Interviewer: The site on this DUF2442 domain-containing protein from Bacteroidota scatters a few hydrophobic side chains among amides and charges. How does an antibody Fv cover it while giving those polar groups partners in place of water?

The target sequence is: MYLSIKEVQPQNNFQLLLIYNNGEKRLFDMAPYLETGLFRELKDKNIFRTVKPSFDTIEWSNEADIDPEILYKNSVKIN

The starting design, numbered sequentially along each chain, is: VH: EVQLVQSGPELKKPGASVKVSCKASGYTFTYYGINWVRQAPGQGLEWMGWIRTSSGKTTYADDFKGRFVFSLDTSVSTAYLQISSLKAEDTAVYYCERPSIFPNWGQGTLVTVSS VL: DIQVTQSPSSLSASVGDRVTITCITSTDIGYFLNWYQQKPGKVPKLLISGATVLIPGVPSRFSGSGSGTDFTLTISSLQPEDVATYYCLQDYDDVSTFGQGTKVEIK

In silico complex, binder last:
């Protein structure tokens, strides 16, 4: 089974709950990224909350996405 | 290590003003907003509002629109709460908080208002 | 501002009891509700984020449930160190709101 994101849930304070297909749950902190490129638009909660799984990562309605390796390595396991 | 260190306790008379400081360290200050929370003695927590440290934009809860002003000095990574025209009911501990999955709270600043 | 009603205001239970605390919001906030624990003389500690997400380091006897307007914090087996006041916080829009708090004591 390839490790992929089954579900992503926006959380408060620009955090993301990532649920992987192996059942692993992780919290990813977007706050450090919000000053760069397309991510600056995610400070708008209406855009931030559009996040969804896309291929091997996540994507927002403004077409921003994150390197799937960064997403996993820089998140904190919670289960 | 993320830390929020607040200024010391204040004893004030009604009608005076007070400015509470909250100095942040251990992270990039402009990446996270600062919440302000009040707790009167023996009472519950009250969310007062927050300031976006990247822009200085403020949001206040309804009960705190008026005499309560949030501000920043980003050159010293410090947030401020100023309360004007102090009233006895302003007596409380005031906390600053950096919201996160691991939120950090200042130690609280007791402001006492008595005649 | 979104109103939050927390109940009960206090409770007393024995060690090992299951404890539930409820928060009800005036409007649908999805899952954007946090739970905090505050012991006397201490700063609040985040237990549950986003209604259901247990923060790393928090004992597994704590759990959160609910979405929309009705939310519950459960302590599956109350321990002496759980004596504290518990608060929910709605964090849906730009203005957040604490519930009134629930003081938990041991009989």

Designer: It starts with VH Y32 hydrogen-bonded to target D29, VH CDR3 against target N13, Q15 and L27, and the VL loops around target Q9 to N12, K45 and R49. Every structure and binding outcome here is computed, not measured.

Interviewer: Does VH S54A/P99S weaken or strengthen binding?

Designer: It weakens predicted binding, and no reliable pose emerges. S54 in CDR2 only grazes target E35 and K43, while P99 in CDR3 rests on target N13. Losing proline may loosen that loop, but the edits aren't separated.

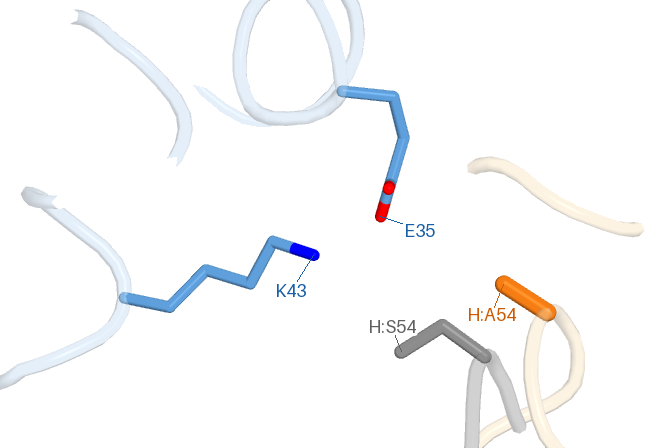
VH S54A near target E35 and K43, with old side chains gray, new ones orange and target residues blue. Dashes in these pictures mark polar contacts in a single prediction; the text goes by what most predictions agree on, which may be fewer bonds.

Interviewer: True or false: VL T52D would outperform the best design so far.

Designer: True, it is predicted to bind better, and we keep it. Neither residue at this CDR2 position steadily touches the target, and VL N34 loses its hydrogen bond to target N12, so the contacts don't explain the gain.

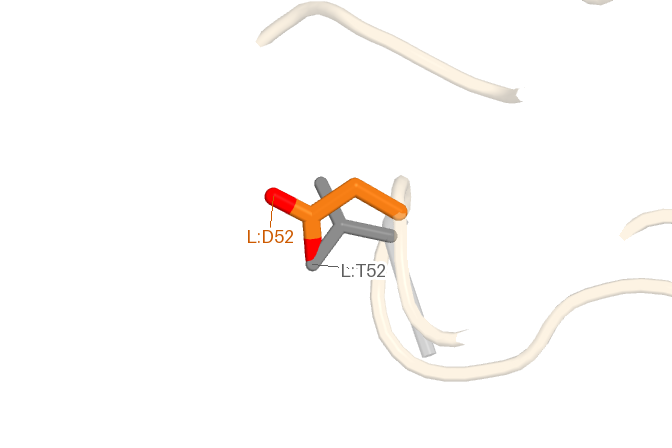
VL T52D, with no target residue close enough to draw.

Interviewer: Does VH Y31D with VL Y92W retain less affinity than the best design so far?

Designer: Yes, less is predicted. Position 31 still lies against target P32, and position 92 keeps its packing and backbone hydrogen bond with target R49. New contacts include VH S54 bonding to target E35 and VL S49 to target N12, but VL F32 and D91 lose their packing and hydrogen bond, respectively, with N12. That rearrangement may be the cost.

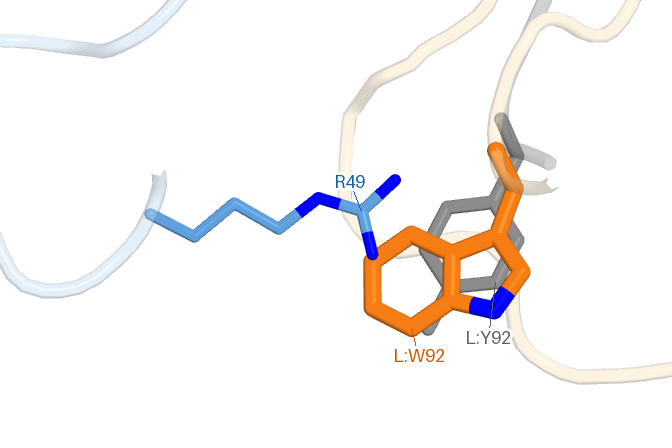
VL Y92W beside target R49.

Interviewer: Does VH Y32N with VL D94A weaken or strengthen binding?

Designer: It greatly weakens predicted binding, leaving the pose uncertain. Y32 in CDR1 hydrogen-bonds to target D29 and packs against D29 and A31, whereas D94 merely brushes target K45. I suspect the shorter asparagine, which lacks tyrosine's reach and flat face.

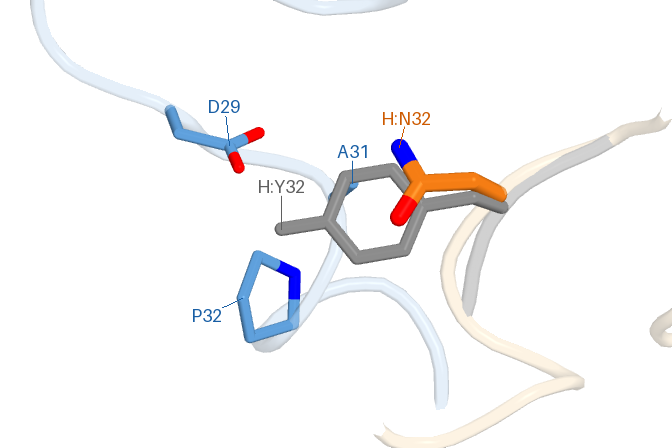
VH Y32N laid onto the earlier pose, with target D29, A31 and P32.

Interviewer: True or false: VH T30H with VL P56W/D91Y would beat the best design so far.

Designer: False, it is expected to fall far short, with no dependable pose. T30 hardly reaches target E35, P56 sits against target I78, and D91 packs and hydrogen-bonds with target N12. Each replacement is bulkier, so crowding is plausible, though I can't say where.

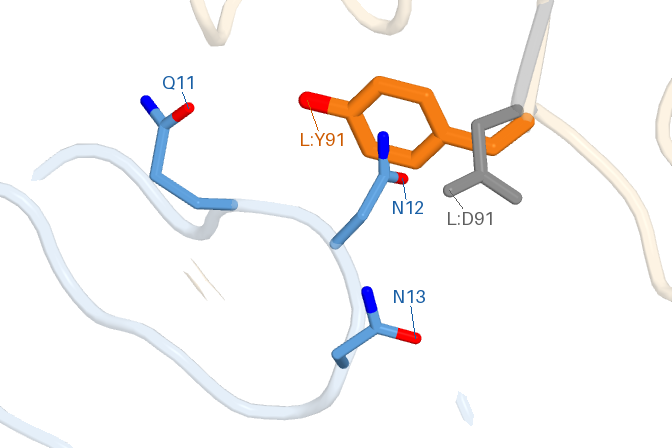
VL D91Y laid onto the earlier pose, with target Q11, N12 and N13.

Interviewer: Does VH Y31L/Y32K retain less affinity?

Designer: Yes, far less in the prediction, and the pose is unresolved. These CDR1 rings cover target D29, A31 and P32. Lysine could in principle pair with D29, but a flexible charged chain is probably a poor substitute for a ring lying against alanine.

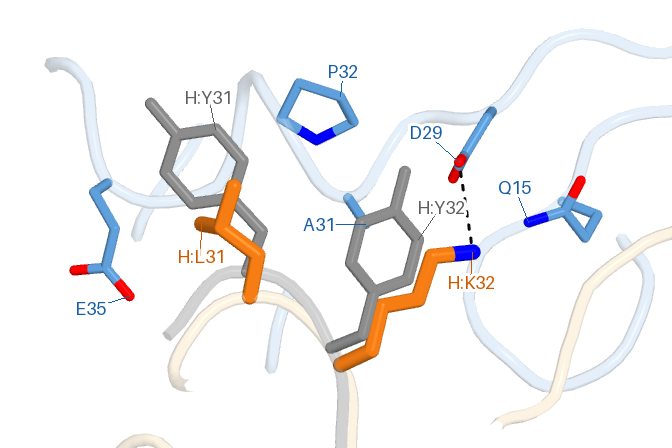
VH Y31L/Y32K near target Q15, D29, A31, P32 and E35.

Interviewer: Does VL D91Y alone weaken or strengthen binding?

Designer: It sharply weakens predicted binding, so this CDR3 edit is enough to lose a reliable pose. Aspartate accepts a hydrogen bond from the amide of target N12. I infer that a rigid aromatic ring doesn't fit this polar spot.

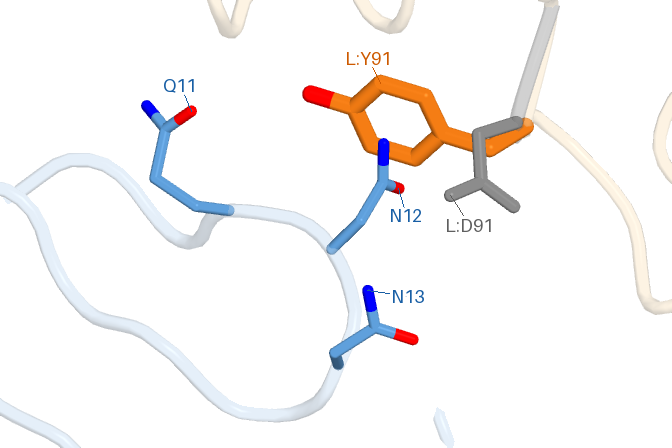
VL D91Y alone, laid onto the earlier pose, with target Q11, N12 and N13.

Interviewer: True or false: VH P99N with VL P56W/Y92D would outperform the best design so far.

Designer: False, it is predicted to do much worse, without a trustworthy pose. The prolines rest on target N13 and I78, and the tyrosine on target R49. Aspartate offers that arginine an opposite charge but takes away the ring. Any of these edits could be responsible.

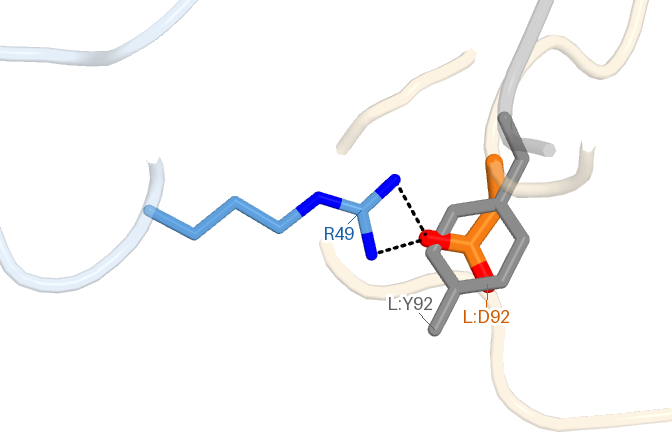
VL Y92D beside target R49.

Interviewer: Does VH Y31D/G33L retain less affinity?

Designer: No, it is predicted to hold much more, and both edits carry forward. D31 still meets target P32, and L33, like the glycine, has no steady target contact. Around them, VH Y32 now also packs on P32, VH S54 hydrogen-bonds to target E35, and the VH S100 backbone bonds to target Q15. Leucine may brace the loops, but Y31D's earlier appearance had a different companion, so the credit stays shared.

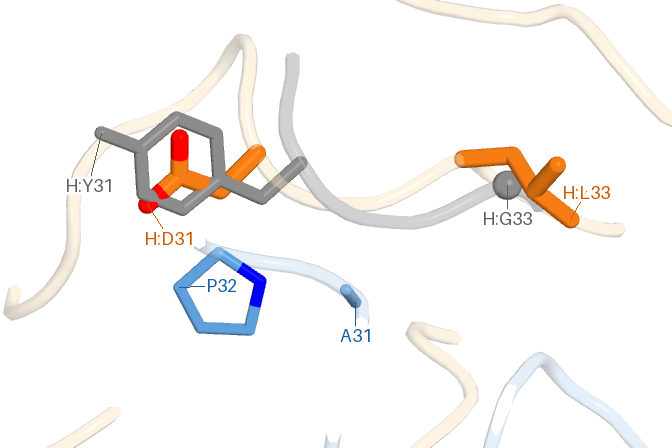
VH Y31D/G33L near target A31 and P32.

Interviewer: Does VH S100V/I101V with VL D91P weaken or strengthen binding?

Designer: It weakens modelled binding severely, and no convincing pose remains. The S100 backbone bonds to target Q15, I101 spans target Q15, L27 and D29, and D91 bonds to target N12. Valine trims the reach of 101, while proline at 91 has no hydrogen-bonding side chain. Both CDR3 loops may suffer.

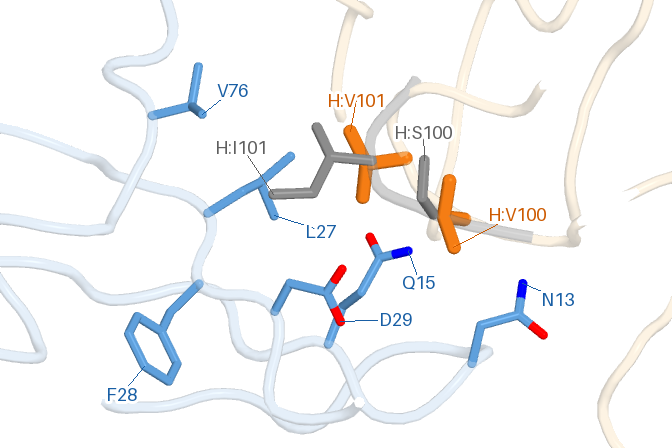
VH S100V/I101V laid onto the earlier pose, with target N13, Q15, L27, F28, D29 and V76.

Interviewer: True or false: VL Y31K would outperform the best design so far.

Designer: False, they roughly tie in the prediction, so tyrosine stays. This CDR1 ring packs against target P10 and hydrogen-bonds to its backbone, whereas lysine just skims target Q9. Those contacts seem dispensable.

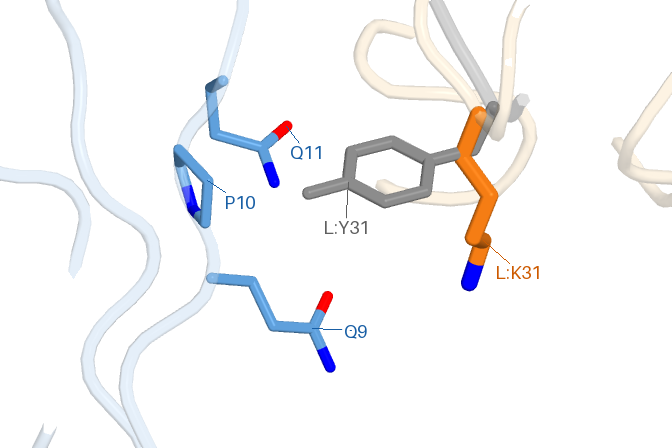
VL Y31K near target Q9, P10 and Q11.

Interviewer: Does VH D31Y/I101P/F102V retain less affinity?

Designer: Yes, far less is expected. Position 31 still touches target P32, but proline at 101 keeps only target D29, giving up Q15 and L27, and valine at 102 loses phenylalanine's contact with target V76. VH S100 now leans on target N13 and Q15, yet the contacts gained with Y31D/G33L disappear. Shrinking the CDR3 side chains probably leaves hydrophobic surface uncovered, though the reversion may contribute.

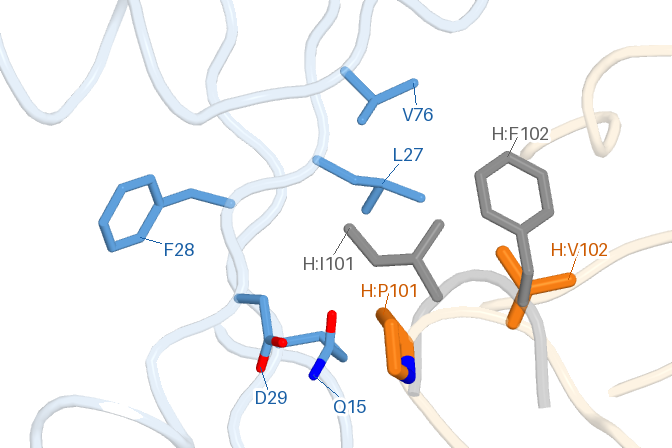
VH I101P/F102V near target Q15, L27, F28, D29 and V76.

Interviewer: Does VH Y32V with VL Y92R weaken or strengthen binding?

Designer: It weakens predicted binding greatly. Valine scarcely reaches target A31, losing tyrosine's hydrogen bond to D29 and its packing from D29 to P32. Arginine keeps the backbone bond to target R49 but brings like charges together. Every variant replacing Y32 fares badly, although each carries another edit.

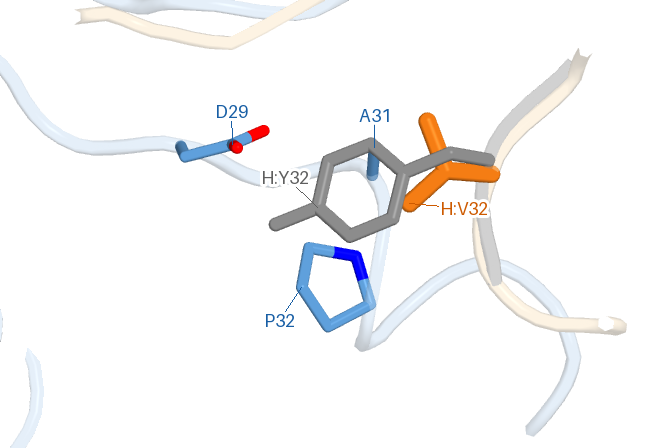
VH Y32V near target D29, A31 and P32.

Interviewer: True or false: VL G30S/D91Q/Y92W would beat the best design so far.

Designer: True, predicted binding improves, and all these edits are kept. Position 30 stays clear of the target. Q91 gives up aspartate's hydrogen bond to target N12 but still packs there, bonds to target N13 and gains a backbone-mediated bond with target K45. W92 keeps the backbone bond to target R49 and packs against it, which tyrosine had stopped doing. A flexible amide plausibly fits where tyrosine and proline at 91 don't, and a broad ring suits arginine, but neither edit is isolated.

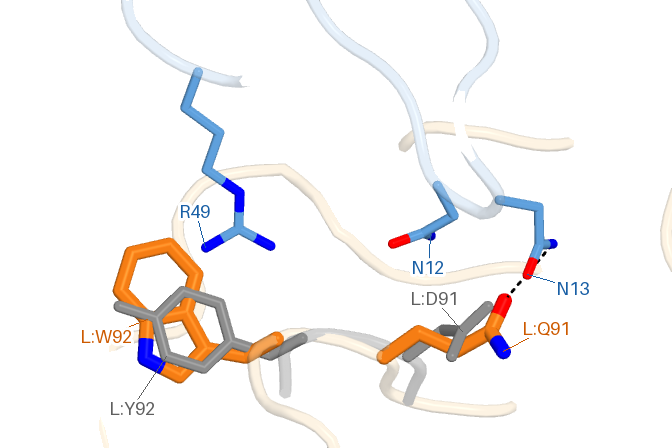
VL D91Q/Y92W near target N12, N13 and R49.

Interviewer: Does VH S54K/I101T with VL D93E retain less affinity?

Designer: Yes, much less by prediction. K54 touches target E35 but loses serine's hydrogen bond, despite the opposite charges. T101 bonds to target Q15 and still meets L27, but leaves D29, and VH S100 loses its bond to Q15. E93 preserves the backbone bond to target K45, while VL S49 and G50 gain bonds to target Q11. The new polar contacts apparently don't repay the losses.

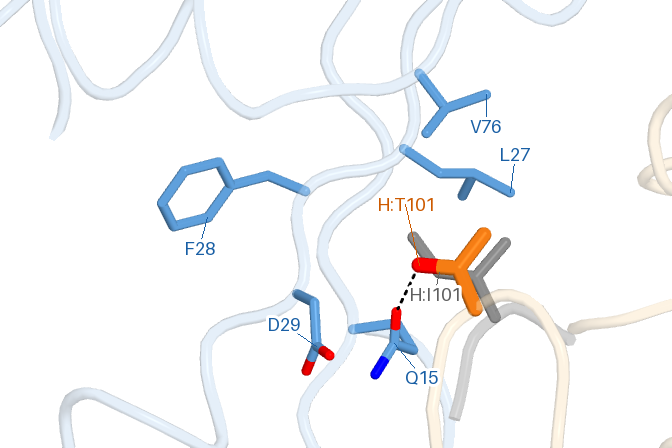
VH I101T near target Q15, L27, F28, D29 and V76.

Interviewer: Does VL F32W weaken or strengthen binding?

Designer: It weakens computed binding. This CDR1 phenylalanine sits against target Q11, N12 and R49. Tryptophan keeps those and adds target P10, but VL Q91 loses its hydrogen bond to target N13. The larger ring may displace its neighbour.

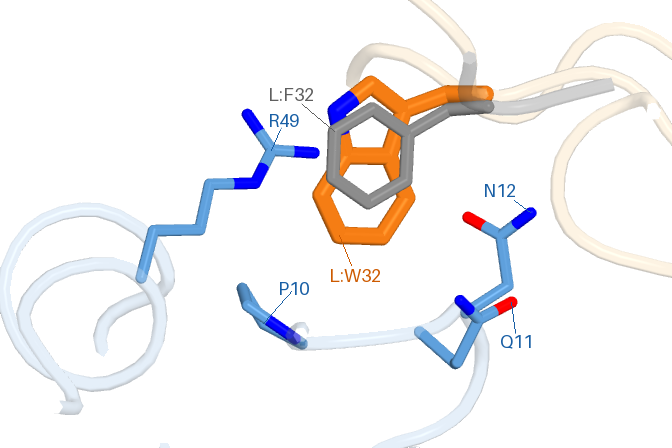
VL F32W among target P10, Q11, N12 and R49.

Interviewer: True or false: VH D31H with VL D52T/W92Y would outperform the best design so far.

Designer: False, a tie is predicted, so nothing changes. Histidine meets target P32 as aspartate does, and position 52 remains out of contact. Y92 keeps the backbone bond to target R49 without the packing, and VL Q91 loses its bond to target K45. These positions look tolerant, unless opposing effects cancel.

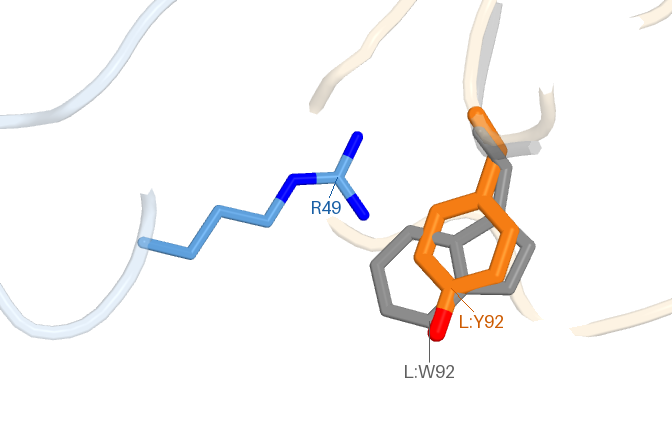
VL W92Y beside target R49.

Interviewer: Which design is best overall?

Designer: The one carrying VH Y31D/G33L and VL G30S/T52D/D91Q/Y92W. It has a confidently modelled interface and is predicted to bind far better than the start.

Its sequence is: VH: EVQLVQSGPELKKPGASVKVSCKASGYTFTDYLINWVRQAPGQGLEWMGWIRTSSGKTTYADDFKGRFVFSLDTSVSTAYLQISSLKAEDTAVYYCERPSIFPNWGQGTLVTVSS VL: DIQVTQSPSSLSASVGDRVTITCITSTDISYFLNWYQQKPGKVPKLLISGADVLIPGVPSRFSGSGSGTDFTLTISSLQPEDVATYYCLQQWDDVSTFGQGTKVEIK

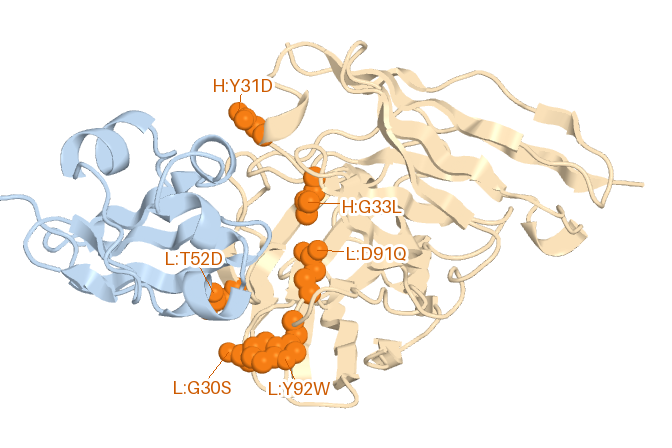
The final complex, with the target pale blue, the binder pale orange and side chains that differ from the start as orange spheres.

Interviewer: What does this target want from a binder?

Designer: On VH, the predictions favor tyrosine at 32 for target D29, A31 and P32, a small hydroxyl at 54 for target E35, proline at 99 against target N13, and hydrophobic bulk at 101 and 102 over target L27 and V76. Aspartate at 31 and leucine at 33 help as a pair. Much of this rests on combined edits.

On VL, they favor a flexible polar residue at 91, glutamine in the best design, beside target N12 and N13. They also favor phenylalanine at 32 and an aromatic at 92 near target R49, with the backbone at 92 and 93 bonding to R49 and K45. VL 31 appears more forgiving.

They disfavor tyrosine at VL 91, a larger ring at VL 32, shrinking the VH CDR3 hydrophobes, and trading a well-seated side chain for a charge merely because the opposite charge lies nearby.